Swapping side chains on a nanobody against an archaeal methyltransferase

A methionine on one of the target's helices lies where the three binding loops of the starting nanobody meet. The target is methylated-DNA--protein-cysteine methyltransferase from a Nitrososphaerales archaeon, possibly a single domain of it. All structures and binding effects here come from computation, not measurement.

Target sequence: MERKICSTLINSPIGLIELSATQRGLLSVKIGCTPKSIGGARMRCDDNKAWEVLKSAEHELKEYFAGRLREFTVSLEVLGSKFDTMVWSALRGIPYGEVRTYRWLSEQIGHPNAYRAVGGALSRNPLPIFLPCHRVVRSDGGLGGFSAGVDVKRFLLRLEKEKVGLDLNHL

Starting nanobody: DVQLVESGGGVVQPGGSLRLSCVASGYTSSITVVGWYRQAPGKEREKVAHINDEGRKFYADSAKGRFTISRDESKNTVYLQMNSLRPEDTAAYYCRALSLDRLRVYWGQGTLVTVSS

A model of the two together, with the target as the first chain:
């Protein structure tokens, strides 16, 4: 028996975002989608628990783009290899408004030379923004890749850095 | 949830030894990449040693030859045997682990090690 998957579309400063969830948690985040990618339905959900996950994720994402949220609390349901899951777990240790390198991340997961494999895991991230792969950059200062495009990555980093800078200036 | 509780810290003379313990409790079936970090006053937290998902052990240069990490899976416990202690080893020592089921990093609250003559 397949689990129920509910989906919704959200407008955002970085384009349309599709959120999908089950009763266990947020399952996927797709940035830059088109209306036809979800079958034309704005919401297809007859599972109250999955709907509550989607409402929570939508609320938190809107608060994030408004600069009012620094930590996501919605439950996540992530499916991936052990290696990918180690990478995604370590991502949540990167504070809002900070960045880390691919090298740092490979060390955090106990595979200090696995830079390319780490990059692969980041590209497979099913929950960008909620699992903050945009906070991982190259050691030479270059942004590296991002599945939704480097312009989106730059936007997210700028949003977070400006909010941190504004807080310090108001002290 | 996962809780990590450190013990075994204390005050010791230079050249002495301490054994730190970290007991994991709660949803521990998926914890991995377990190890020890330390933070001296006014310094950044730094890695000391860890055991990765394949059982390989890694040590910071400052710990090599003096510290030994080990794991007793039957007790959900990770140990750090610290020998030939120096005043520079004075720090709060923190246990750290990844949880694959919880998709996050867990830290203990720390145990204080003071090396003074």

Numbering runs sequentially along each chain, without an antibody numbering scheme. That methionine is the target's Met86. Every swap is in the binder and is made on the working design, meaning the best so far.

1. After Leu100→Ile, Leu103→Ala and Val105→Ile, all in CDR3, predicted binding improves. Ile100 keeps target Thr85 but leaves Met86. Leu103 lay against target Val78; Ala103 also meets Trp88 and Ser89, perhaps because a small side chain lets the loop settle closer. Ile105 rests on target Ser89, Ala90 and Arg92, where the shorter valine made only glancing contact. Some contacts go, including binder Ser99's backbone hydrogen bond to target Ser89. The swaps share the credit and are all carried forward.

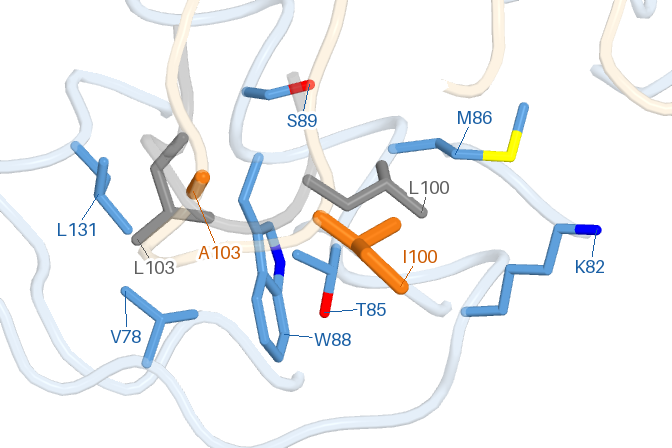
Leu103→Ala and Leu100→Ile near target Val78, Thr85, Met86 and Trp88, with old side chains gray, new ones orange and target residues blue. Throughout, dashed lines are the polar contacts of just the one model drawn; the text follows the consensus of the predictions, so the two can differ.

2. The variant with Thr32→Val, Val34→Ile and Ser99→Ala is predicted to bind far less favorably than the working design. In CDR1, Thr32 rested on target Met86, while Val34 had no lasting target contact; Ser99 only grazed target Ser89. Two of these swaps remove hydroxyls and one adds bulk, but no reliable complex emerges to show which matters.

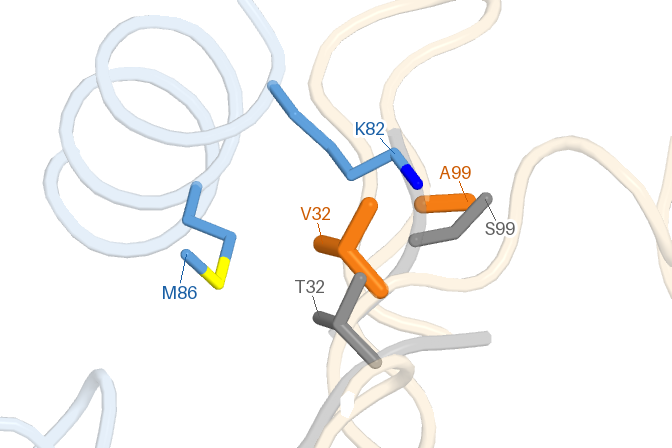
Thr32→Val and Ser99→Ala, with target Lys82 and Met86.

3. Relative to the working design, Thr32→Val, Val34→Ile and Leu98→Ile are predicted to strongly disfavor complex formation. Leu98, in CDR3, sat against target Ala90 and Ile109. Isoleucine is similarly hydrophobic but branches nearer the backbone, so it may fit that patch poorly. The binder's placement is uncertain, however, and the CDR1 swaps could be responsible.

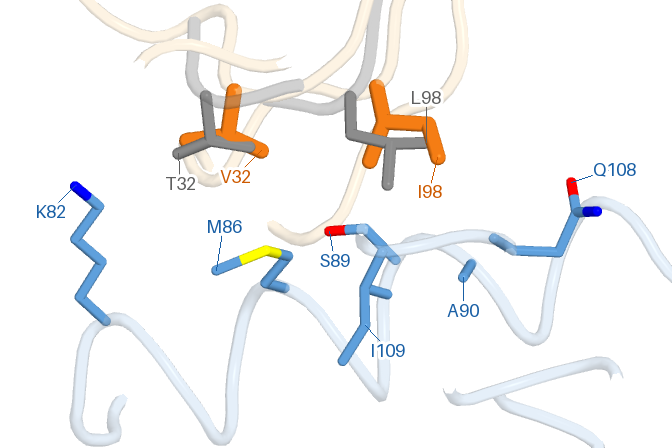
Leu98→Ile and Thr32→Val, with target Met86, Ala90 and Ile109.

4. The effect of Asp53→Glu, Leu98→Trp and Arg104→Lys is that predicted binding gets much weaker. Asp53, in CDR2, touched target Met86, formed a salt bridge with Lys82 and hydrogen-bonded to His111. Glutamate keeps the charge but moves it outward, and tryptophan may crowd Leu98's patch. Lysine leaves a positive charge at 104, which lay near target Arg92. Without a dependable structure, these remain possibilities.

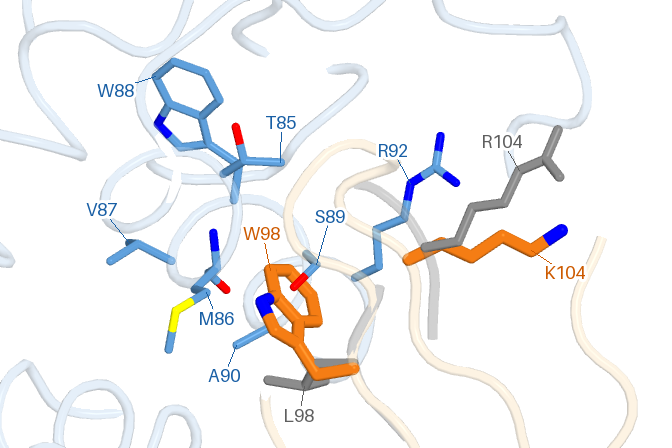
Leu98→Trp and Arg104→Lys laid onto the earlier design's pose, near target Met86, Ala90 and Arg92.

5. Here Asp53→Asn, Arg96→Thr and Ile105→Tyr are examined, and modelled binding is greatly diminished. Asparagine lacks the charge that paired with target Lys82. Threonine is probably too short to replace Arg96's hydrogen bonds to the side chain and backbone of target Gln108, and tyrosine is much bulkier than Ile105. No trustworthy binding arrangement is found, so the blame cannot be divided.

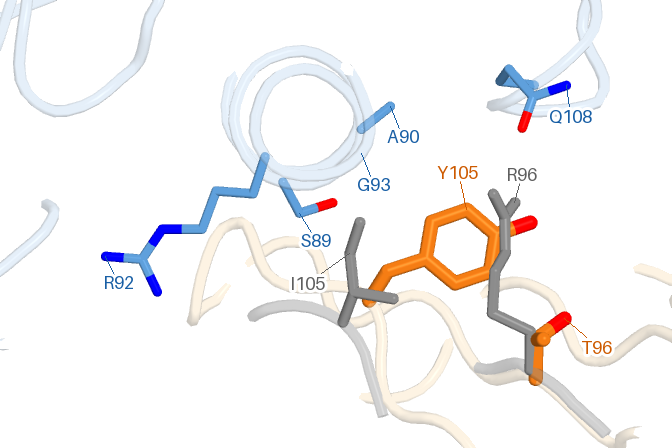
Ile105→Tyr and Arg96→Thr laid onto the earlier design's pose, near target Ser89, Arg92 and Gln108.

6. With Thr32→Val and Val34→Ile, binding drops sharply, per the model. The binder, whose Thr32 lay on target Met86, again has no convincing placement. This pair is therefore enough for a large predicted loss, without the third swap in design 2 or 3. Changes that look conservative can still upset an interface.

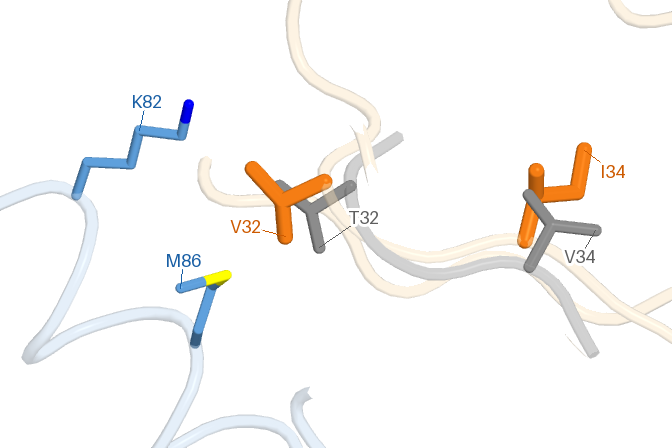
Thr32→Val and Val34→Ile, with target Lys82 and Met86.

7. After Val33→Phe, Asn52→His and Leu98→Glu, computed binding deteriorates greatly. Val33 and Leu98 both lay against target Ile109, and Asn52 hydrogen-bonded to the backbone of target Gly110. A large ring and a carboxylate plausibly suit that hydrophobic spot badly, while histidine may miss asparagine's bonding geometry. The complex is too uncertain to confirm either idea. None of the swaps in designs 2 to 7 is kept.

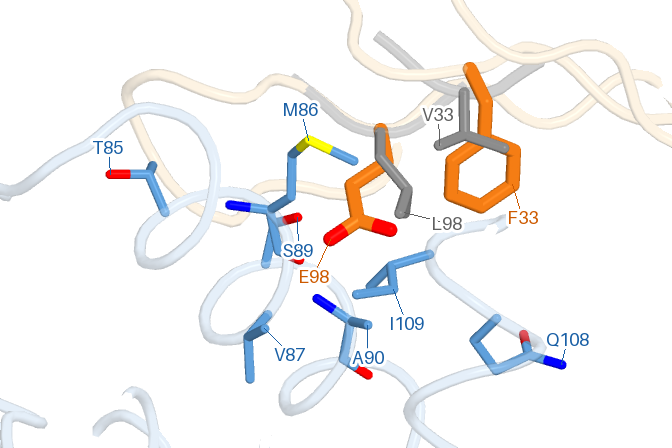
Leu98→Glu and Val33→Phe laid onto the earlier design's pose, near target Ala90, Gln108 and Ile109.

8. The variant with Lys57→Leu and Ser99→Ala is predicted to bind more favorably than the working design. Position 57, in CDR2, has no persistent target contact before or after, and Ala99 only brushes target Ser89, as serine did. The gains appear elsewhere in CDR3: Ile100 reaches target Lys82, Asp101 forms a salt bridge with target Arg24, and Arg102 hydrogen-bonds to that arginine's backbone. The loop may shift slightly, though the swapped residues' own contacts do not explain why. Both swaps join the working design.

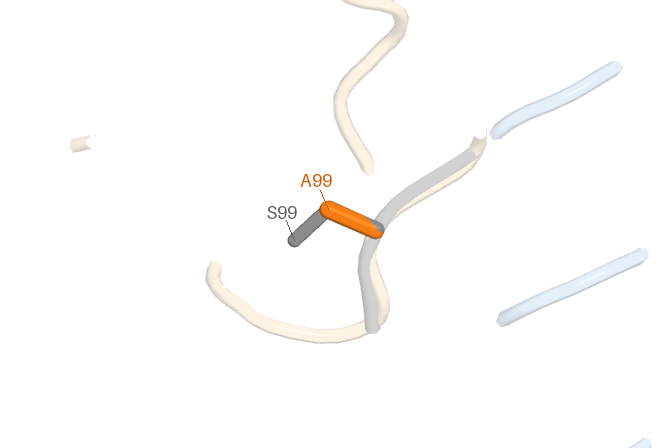
Ser99→Ala, with no target residue close enough to be drawn.

9. Relative to the new working design, Leu98→Ile, Arg102→His and Ala103→Arg are expected to strongly disfavor complex formation. Arg102 hydrogen-bonded to the backbones of target Arg24 and Leu76, a reach histidine may lack. Ala103 nestled against target Val78, Trp88 and Ser89, where a long, charged arginine could be hard to accommodate. No credible complex results, and the change at 98 may also contribute.

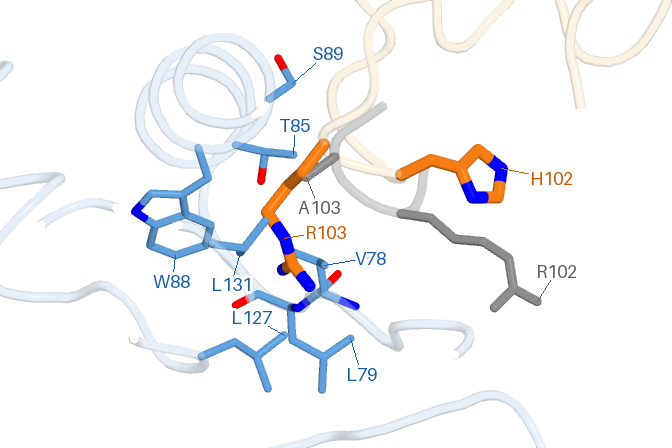
Ala103→Arg and Arg102→His laid onto the earlier design's pose, near target Val78, Trp88 and Ser89.

10. The effect of Asp53→Ser, Asp101→Ser and Arg104→Met is that computed binding gets far weaker. Ser53 still touches target Met86 but loses the salt bridge to Lys82 and the hydrogen bond to His111. Ser101 gives up target Arg24. Met104 removes a like charge near target Arg92, rests against that residue and makes a backbone hydrogen bond to Ser89. The lost polar contacts apparently outweigh these gains, and the working design stands.

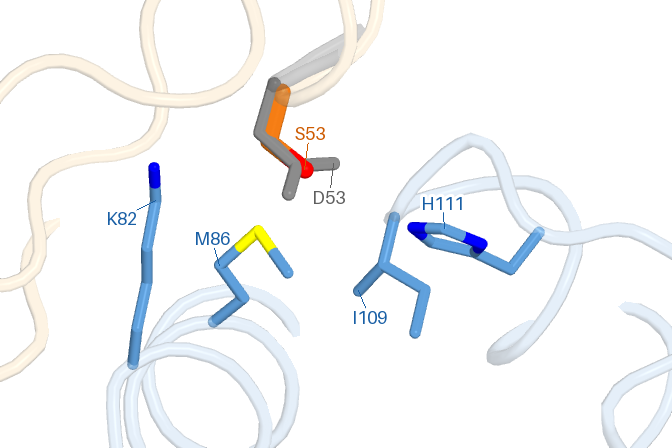
Asp53→Ser, with target Lys82, Met86 and His111.

11. Here Thr32→Val and Leu98→Ile are examined, and predicted binding is much diminished. Thr32 touched target Lys82 and Met86; valine keeps only Met86. Ile98 merely skims the surface, losing leucine's close fit against target Ala90 and Ile109. Binder Asp53, though unchanged, loses its packing on target Lys82 and Met86 and its hydrogen bond to His111. Small changes of shape or polarity thus seem to disturb a neighboring loop.

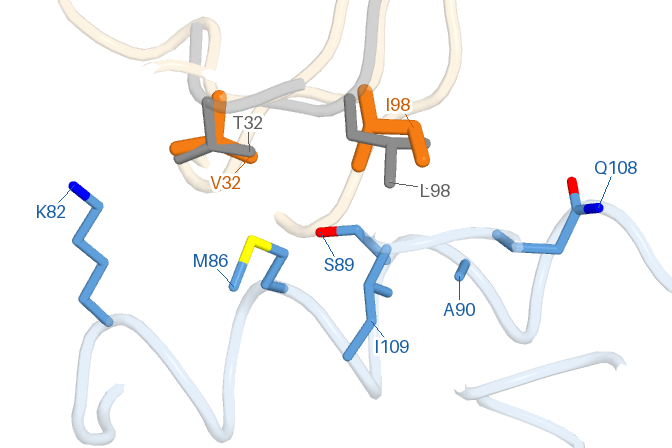
Leu98→Ile and Thr32→Val, with target Lys82, Met86, Ala90 and Ile109.

12. With Val34→Ile and Leu98→Ile, binding falls steeply, per the model. Position 34 still has no regular target contact. Ile98 again leaves target Ala90 and Ile109, just brushing Ser89, and binder Glu54 comes away from target His111. The repeated loss of packing suggests that leucine's shape matters at 98, although that swap has not been made alone.

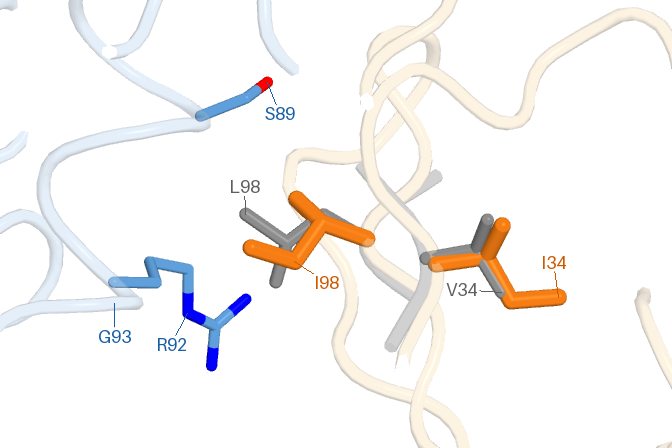
Leu98→Ile and Val34→Ile, with the old binder laid onto the new pose and target Ser89, Arg92 and Gly93 drawn.

13. After Thr32→Val and Val34→Ile, now on the updated working design, predicted binding deteriorates greatly. Thr32 had rested on target Lys82 and Met86, and the variant finds no reliable placement. The swaps adopted in design 8 do not rescue this pair.

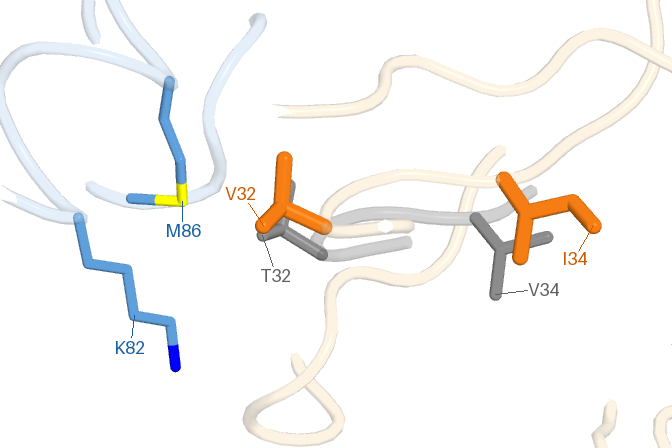
Thr32→Val and Val34→Ile, with target Lys82 and Met86.

14. The variant with Ser29→Phe, Val34→Ile and Asp101→Tyr is predicted to bind far less favorably than the working design. Neither CDR1 position had a stable target contact, while Asp101 paired with target Arg24 through a charge that tyrosine lacks. That lost salt bridge is a tempting explanation, but the complex is too poorly defined to test it. None of the swaps in designs 9 to 14 is kept.

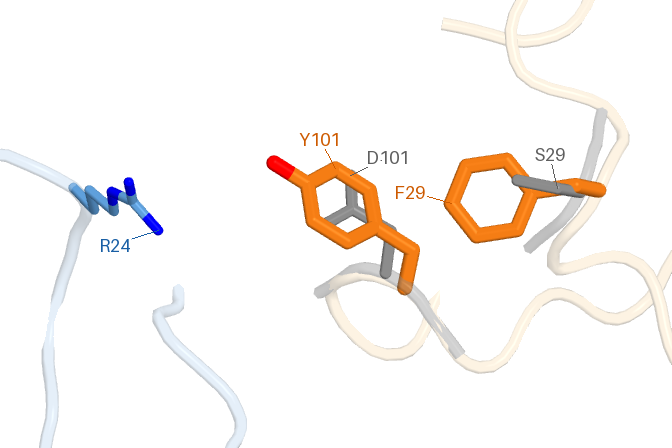
Asp101→Tyr and Ser29→Phe, with target Arg24.

15. Relative to the working design, Ser29→Phe and Asp101→Tyr are predicted to leave complex formation about the same. Neither ring holds a target contact. The salt bridge to target Arg24 goes, as does Ile100's contact with target Lys82, but binder Arg102 gains a hydrogen bond to target Ser75 and sheds its like-charge encounter with Arg24. The bridge therefore looks dispensable. Design 14 differs only by Val34→Ile, which accounts for the predicted loss in that background, perhaps by altering the nanobody's internal packing. The working design is retained.

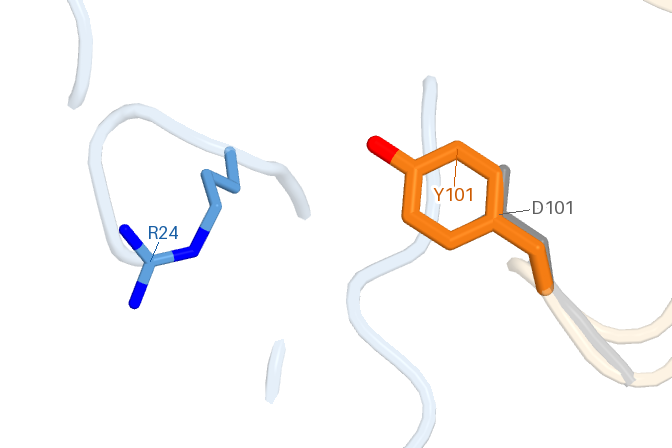
Asp101→Tyr, with target Arg24.

The best overall is design 8, carrying Lys57→Leu, Ser99→Ala, Leu100→Ile, Leu103→Ala and Val105→Ile. It is predicted to bind far better than the starting nanobody, with moderate confidence in its modelled interface.

Final nanobody: DVQLVESGGGVVQPGGSLRLSCVASGYTSSITVVGWYRQAPGKEREKVAHINDEGRLFYADSAKGRFTISRDESKNTVYLQMNSLRPEDTAAYYCRALAIDRARIYWGQGTLVTVSS

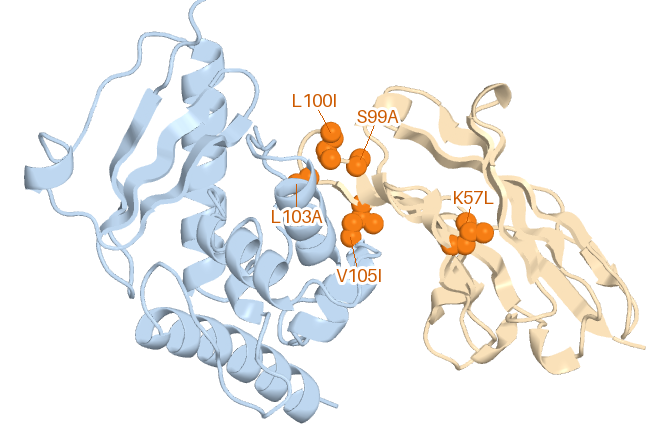
The whole final complex, with the target pale blue, the binder pale orange and side chains that differ from the start as orange spheres.

For this target, the predictions favor closely fitted hydrophobic side chains along the helices. Leucine at 98 and valine at 33 cover target Ile109, with the leucine also on Ala90. Isoleucine at 100 meets target Lys82 and Thr85, a small alanine at 103 sits by Val78 and Trp88, and isoleucine at 105 lies across Ser89, Ala90 and Arg92. The favored design also retains its polar anchors: Thr32 beside target Met86, Asp53 toward Lys82 and His111, Asn52 toward Gly110, Tyr37 and Arg96 toward Gln108, and Arg102 toward the backbones of Arg24 and Leu76.

The predictions argue against enlarging Val34, even though it makes no steady contact with the target. They also disfavor designs that replace Thr32, Asp53 or Leu98, or put bulky side chains at 33, 103 or 105, though those swaps were only made in combination. Positions 29 and 101 appear more tolerant, accepting aromatic rings together without predicted gain or loss.